A protein surface rich in polar and charged side chains is already well served by water, so a binder must repay the cost of displacing that water with hydrogen bonds and close packing of its own. The LTD domain of the intermediate filament protein IFB-1 from Caenorhabditis elegans posed this problem for a nanobody.

Target sequence: TKTTFQRSAKGNVTISECDPNGKFIKLENSHRNKDENVGEHKIRRKLDGRREIVYSIPANVVIKPGKNLTIYARDQGGINNPPESLVFDGENTWGIGANVVTSLVNKDGEERATHTQKT

Starting nanobody: QVQLVESGGGLVQAGGSLRLSCAASGSISRLNSMGWYRQAPGKQRELVAAITSDGGTNYGDFVKGRFTISRGNAKNTVYLQMNSLSVEDTAVYYCAALIRESPYTETMYWGQGTQVTVSS

In silico complex, binder last:
Amino acid sequence: TKTTFQRSAKGNVTISECDPNGKFIKLENSHRNKDENVGEHKIRRKLDGRREIVYSIPANVVIKPGKNLTIYARDQGGINNPPESLVFDGENTWGIGANVVTSLVNKDGEERATHTQKT
Amino acid sequence: QVQLVESGGGLVQAGGSLRLSCAASGSISRLNSMGWYRQAPGKQRELVAAITSDGGTNYGDFVKGRFTISRGNAKNTVYLQMNSLSVEDTAVYYCAALIRESPYTETMYWGQGTQVTVSS
Repeated sequence: TKTTFQRSAKGNVTISECDPNGKFIKLENSHRNKDENVGEHKIRRKLDGRREIVYSIPANVVIKPGKNLTIYARDQGGINNPPESLVFDGENTWGIGANVVTSLVNKDGEERATHTQKT
Repeated sequence: QVQLVESGGGLVQAGGSLRLSCAASGSISRLNSMGWYRQAPGKQRELVAAITSDGGTNYGDFVKGRFTISRGNAKNTVYLQMNSLSVEDTAVYYCAALIRESPYTETMYWGQGTQVTVSS
């Protein structure tokens, strides 16, 4: 058997990893030399078509070129230390599912990146 | 197409040890990590240990220093040394390999699983 992860992005920020145990979500700035401001973007995560988790990134979070931002669920070993790490304090998990879609949406409502898990 | 061949499971008494092994073969474009997950009846599959291509390791909280993942000398081979086993460690243990297929696609391949049963 296998689990396939697919991702796409319209710009330089990707959702590079969604921890399979629901501990964190990682954003990466893939550009060689441009900063990327993800402040006020939302993470939307839909689990098996049933449950959706939404988290809003604080204002003025800038991911430097080649760097990433890890957003931990509560009590998963993370700390609020932007731009390197943040804590989603709503729950102690990002959720686990067989078919999971995670999206990065800017403040204008445009979907900028996706990460899809299909089992 | 990637194949994972697991070995080393079985029945062991509490307090005992087992060593699991796994080799990945086939069309491996970029191996990002290998590791072990386990699933007991009625439970969700959970991470036991993983080792990334650069040598970093990650363990499930329940491991508490009892298990050690390592790379073998053979290409794409990992071992899990399991010490101080207890009944709560009884589960099917799955080898997993995370392969980057393209800049946009990763696939986690799973082995068939090997039963570990710890008796009191």

All structures and changes in binding were computational predictions, and none was checked by experiment. Residues are numbered sequentially along each chain, not by an antibody scheme. Every mutation was made in the nanobody, on the best design so far, called the baseline.

## Variant 1: T107W

T107, in the CDR3 loop, had no assignable contacts, because the starting nanobody could not be placed reliably on the target. With tryptophan there, it was predicted to be a weaker binder. The placement remained uncertain, leaving no contacts to explain the loss.

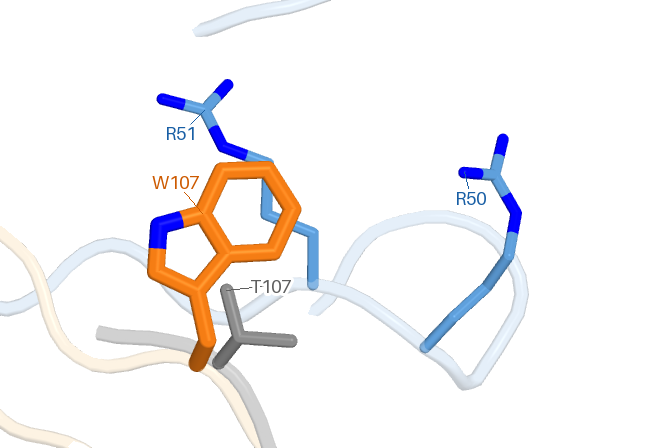
T107W near target R50 and R51, with the old binder laid onto the new pose, the old side chain gray, the new one orange and target residues blue. Only one of the repeated predictions is pictured each time, with dashes for its possible hydrogen bonds; the text counts only contacts that most of the models share.

## Variant 2: M108Y

The neighboring M108 likewise had no defined partner. Tyrosine gave a predicted improvement and entered the baseline. Y108 formed a main-chain hydrogen bond with target T3 and rested against target F5, suggesting that CDR3 had paired with a target strand, aided by aromatic packing.

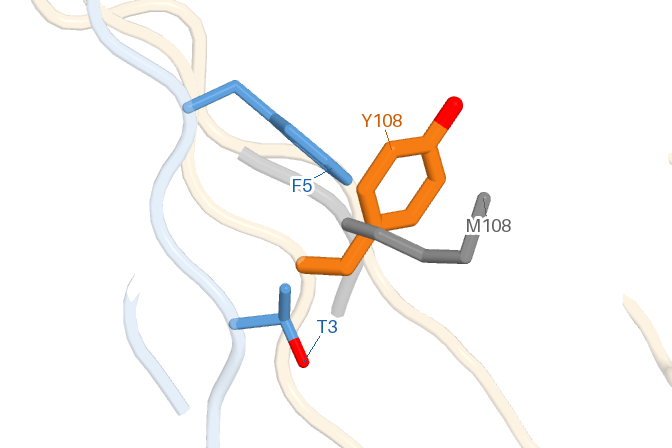
M108Y beside target T3 and F5.

## Variant 3: P103W+E106Y+Y108E

The backbone of P103 had hydrogen-bonded to target R7, while E106 and Y108 paired with the backbone of target F5 and T3, respectively, and both touched F5. The variant was likely a far poorer binder, according to the prediction. It had no dependable pose. A carboxylate at 108 may have suited the F5 ring badly, but no single mutation could be blamed.

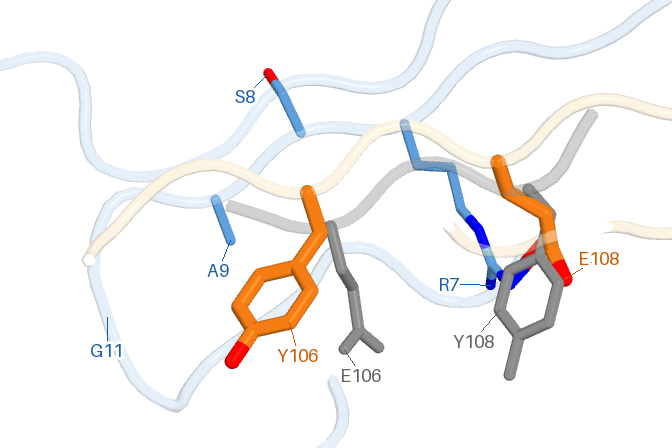
Y108E and E106Y near target R7, S8, A9 and G11, with the old binder superimposed.

## Variant 4: R100P+Y104H+Y108M

R100 had no lasting contact, Y104 paired with the backbone of target R7, and Y108 engaged target T3 and F5. This variant was modelled as a stronger binder and became the baseline.

H104 and the restored M108 kept their predecessors' contacts, and P100 gained none. In the nanobody framework, Y37 and L47 now lay against target P20, and Q44 hydrogen-bonded to the backbone of target I96. Contacts from Q44 and R45 to target N21 disappeared, as did the P103 bond. Proline may have stiffened the loop in a useful shape, although its effect was not isolated.

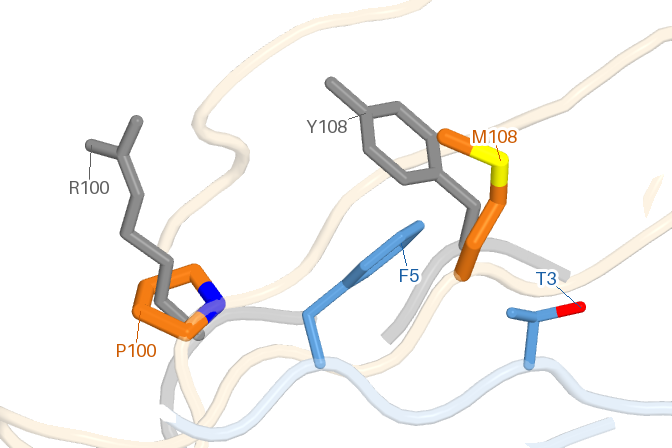
Y108M and R100P, with target T3 and F5.

## Variant 5: M108Y

M108 now paired with target T3 and leaned on F5. Returning to tyrosine caused a large predicted regression, and the complex lost its defined arrangement. The same mutation had helped in variant 2, so its effect apparently depended on the residues at 100 and 104.

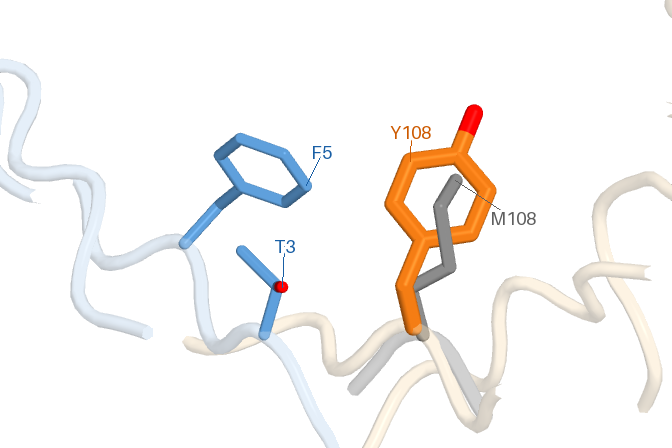
M108Y in the P100 and H104 background, beside target T3 and F5.

## Variant 6: L98M+H104Y+E106W

L98 touched target F5, H104 paired with target R7, and E106 combined a main-chain bond to F5 with a salt bridge to R7. The variant was expected to bind far more poorly than the baseline. No reliable pose emerged. Loss of the salt bridge or crowding by tryptophan could have contributed.

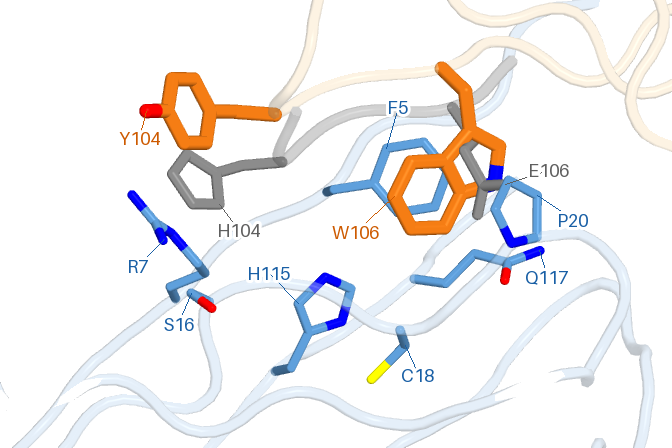
E106W and H104Y near target residues including F5, R7 and P20, with the old binder superimposed.

## Variant 7: Y109W

Y109 lay against target K2. The tryptophan variant was predicted to be about as effective a binder, and the baseline kept tyrosine. W109 made the same contact, suggesting that either ring could support the hydrocarbon portion of the lysine.

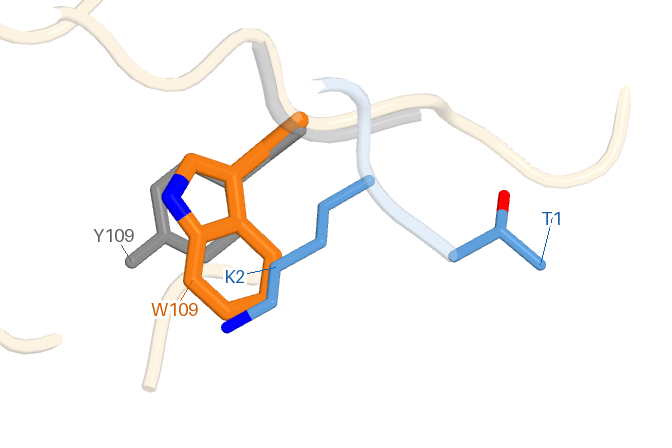
Y109W beside target T1 and K2.

## Variant 8: H104D+T107D+Y109S

H104 paired with target R7, while T107 and Y109 both touched target K2. The computed result was a severe regression, with no settled binding mode. Acidic residues might seem natural partners for R7 and K2, but any attraction apparently failed to offset the combined costs, perhaps including the lost ring at 109.

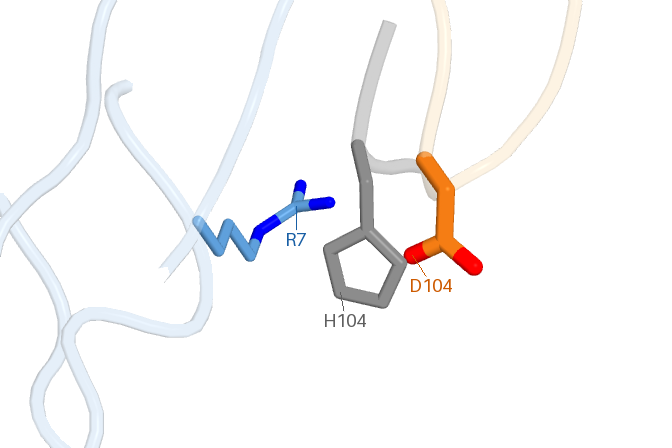
H104D near target R7, with the old binder superimposed.

## Variant 9: M108L

Leucine replaced the methionine that met target T3 and F5. The prediction indicated a slightly poorer binder. L108 preserved both interactions, but framework Q44 lost its hydrogen bond to target I96. The branched side chain may have seated the nanobody a little differently from flexible methionine.

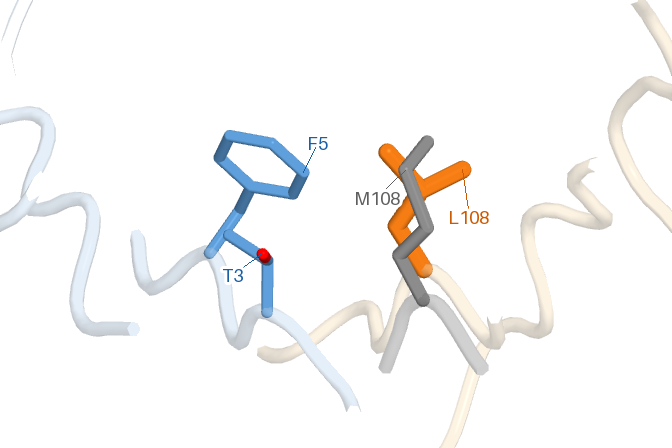
M108L beside target T3 and F5.

## Variant 10: H104W+E106Y+M108L

The original residues paired with target R7, F5 and T3, respectively, and E106 also formed the salt bridge to R7. This variant was modelled as a much weaker binder and could not be positioned with certainty. Since M108L alone had cost little, the bulkier residues at 104 and 106, or the combination, probably did most of the damage.

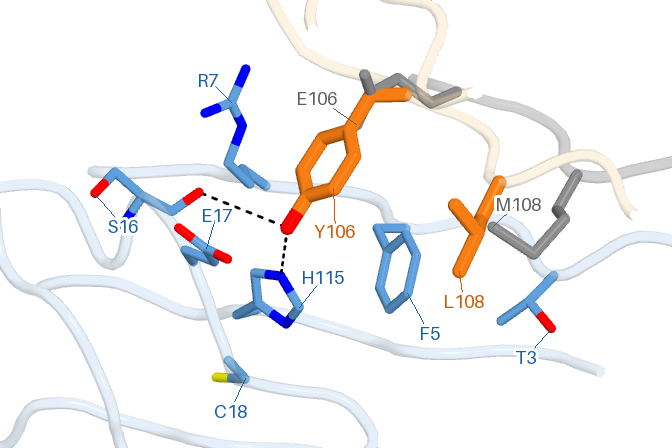
E106Y and M108L near target residues including T3, F5 and R7.

## Variant 11: T105I+E106K+M108R

T105 only grazed target T4, F5 and Q6, whereas E106 engaged F5 and R7, and M108 engaged T3 and F5. Predicted binding fell far below the baseline. I105 packed against Q6, the main-chain bonds survived and R108 still touched F5, but the R7 salt bridge vanished, along with packing between framework D61 and target K23. Added positive charge was plausibly unwelcome beside a strand bearing K2 and R7.

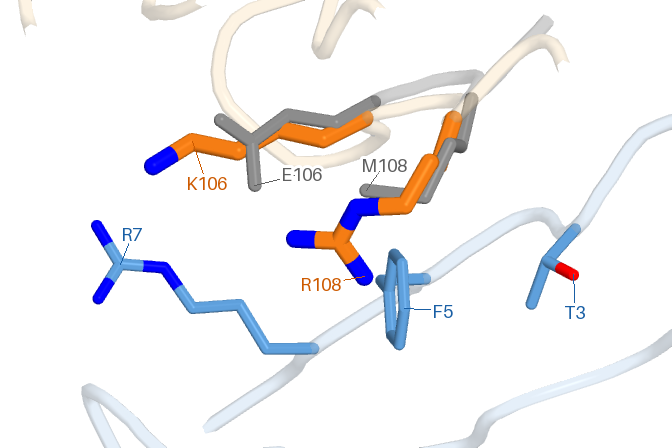
M108R and E106K with target T3, F5 and R7.

## Variant 12: E106L

E106, the partner of target F5 and R7, was here changed alone. The variant was expected to be a far poorer binder. L106 kept the main-chain bond and packed against F5, but could not form a salt bridge. The carboxylate therefore seemed worth more than extra hydrophobic contact.

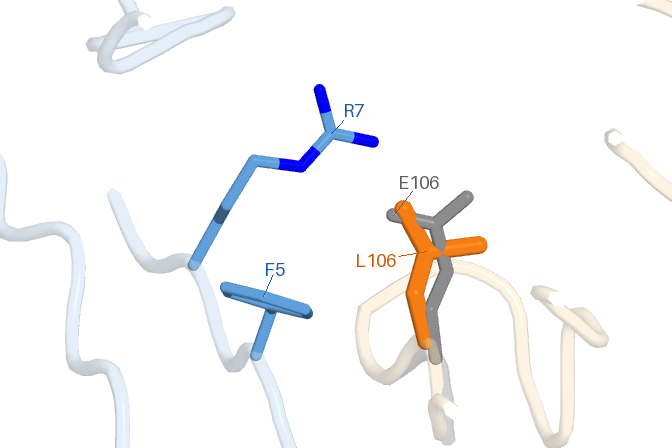
E106L beside target F5 and R7.

## Variant 13: T107H

T107 rested against target K2. With histidine there, the nanobody was predicted to be a stronger binder, and it became the baseline. H107 retained K2 while also packing against and hydrogen-bonding to target T4. Its compact polar ring probably spanned these neighbors on one face of the strand better than threonine could. Size alone seemed insufficient, since tryptophan had hurt in the starting background.

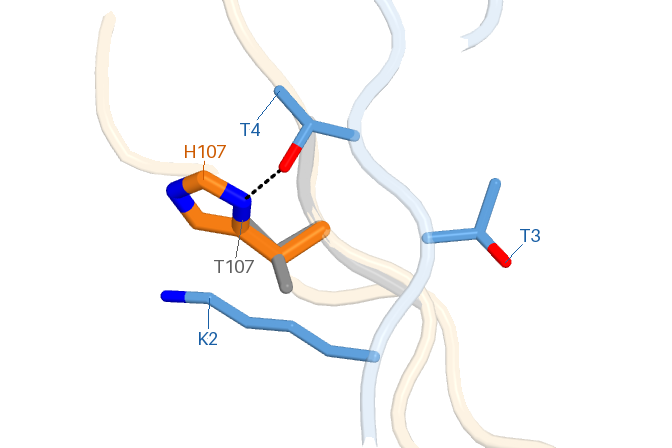
T107H beside target K2, T3 and T4.

## Variant 14: M108R

M108 still paired with target T3 and contacted F5. Arginine produced a large computed regression. R108 kept those contacts, E106 gained packing on F5, and the backbone of nanobody Y59 bonded to target K23. However, Q44 lost its bond to target I96, and T105 and W110 lost their packing on target Q6 and K2, respectively. A charge beside the F5 ring may have been costly to desolvate and shifted the interface.

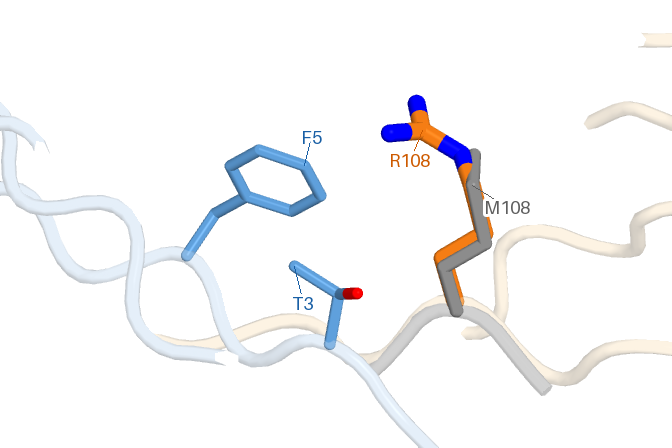
M108R beside target T3 and F5.

## Variant 15: N58E

N58, in CDR2, made only glancing contact with target D19. The glutamate variant was likely a poorer binder, by the prediction. E58 sat close to the acidic target residues E17 and D19, and M108 no longer packed against target F5. Repulsion between like charges was the probable cause.

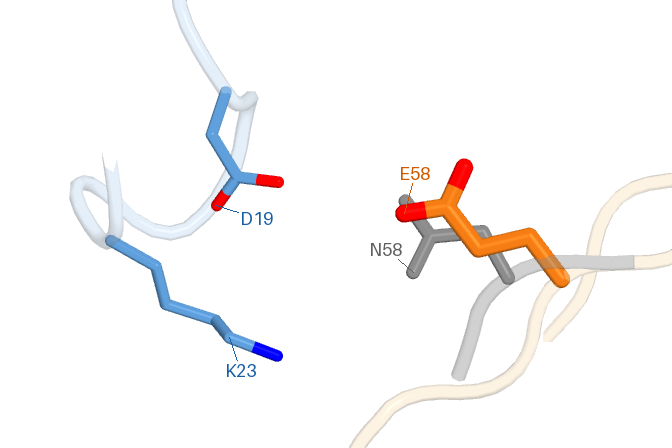
N58E near target D19 and K23.

## Variant 16: L98Y

L98 was in contact with target F5. The tyrosine variant was modelled as a much weaker binder. Without a trustworthy pose the cause remained uncertain, though a larger, rigid ring may not have fitted beside F5.

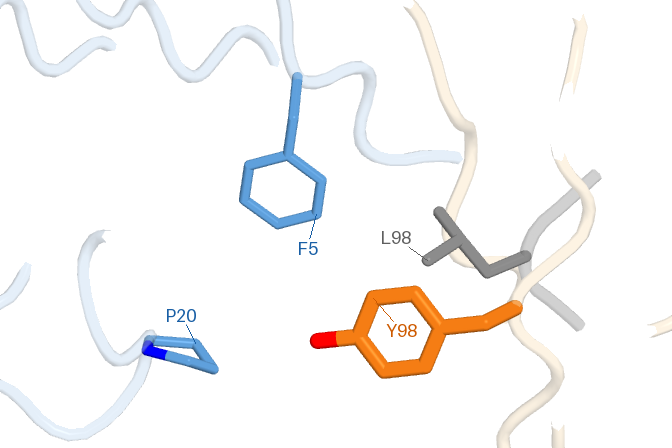
L98Y near target F5 and P20.

## Variant 17: Y109I

Y109 still supported target K2. Isoleucine brought a steep predicted decline, and the nanobody lost its clear placement. Because tryptophan had been tolerated, this position appeared to need a broad aromatic face rather than hydrophobicity alone.

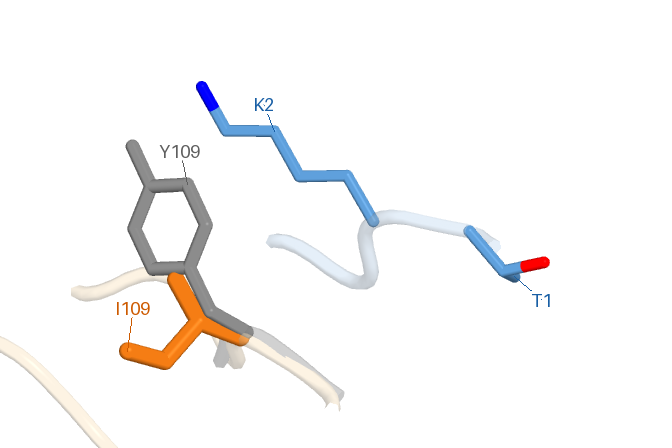
Y109I beside target T1 and K2.

## What the target asks of a binder

The best design was variant 13, which differed from the start by R100P+Y104H+T107H. It was predicted to bind far better than the starting nanobody, through a well-defined interface.

Final nanobody: QVQLVESGGGLVQAGGSLRLSCAASGSISRLNSMGWYRQAPGKQRELVAAITSDGGTNYGDFVKGRFTISRGNAKNTVYLQMNSLSVEDTAVYYCAALIPESPHTEHMYWGQGTQVTVSS

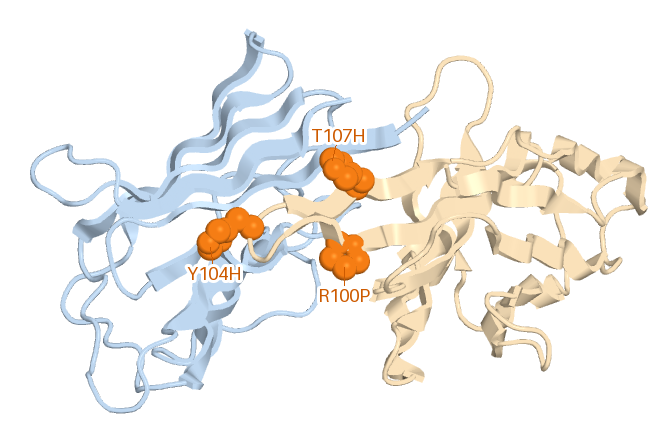
The final complex, with the target pale blue, the nanobody pale orange and side chains that differ from the start as orange spheres.

The predictions favored a CDR3 running alongside the target's first strand, with nanobody positions 104, 106 and 108 pairing through the main chain with target R7, F5 and T3. The framework completed the interface: Y37 and L47 met target P20, Q44 met I96, W110 met K2 and T3, and D61 formed a salt bridge with K23.

Side chains decided how well this arrangement fared. Target F5 was best served by uncharged, nonaromatic partners, leucine at 98 and methionine at 108. Target K2 and T4 suited histidine at 107, and K2 an aromatic ring at 109. Glutamate was preferred at 106, although its salt bridge to R7 was not evident in the final model. P100 and H104 were supported only as a pair.

In this final setting, the predictions argued against positive charge or aromatic bulk at 108, tyrosine at 98, loss of the acid at 106 or the ring at 109, and negative charge at 58 facing target E17 and D19.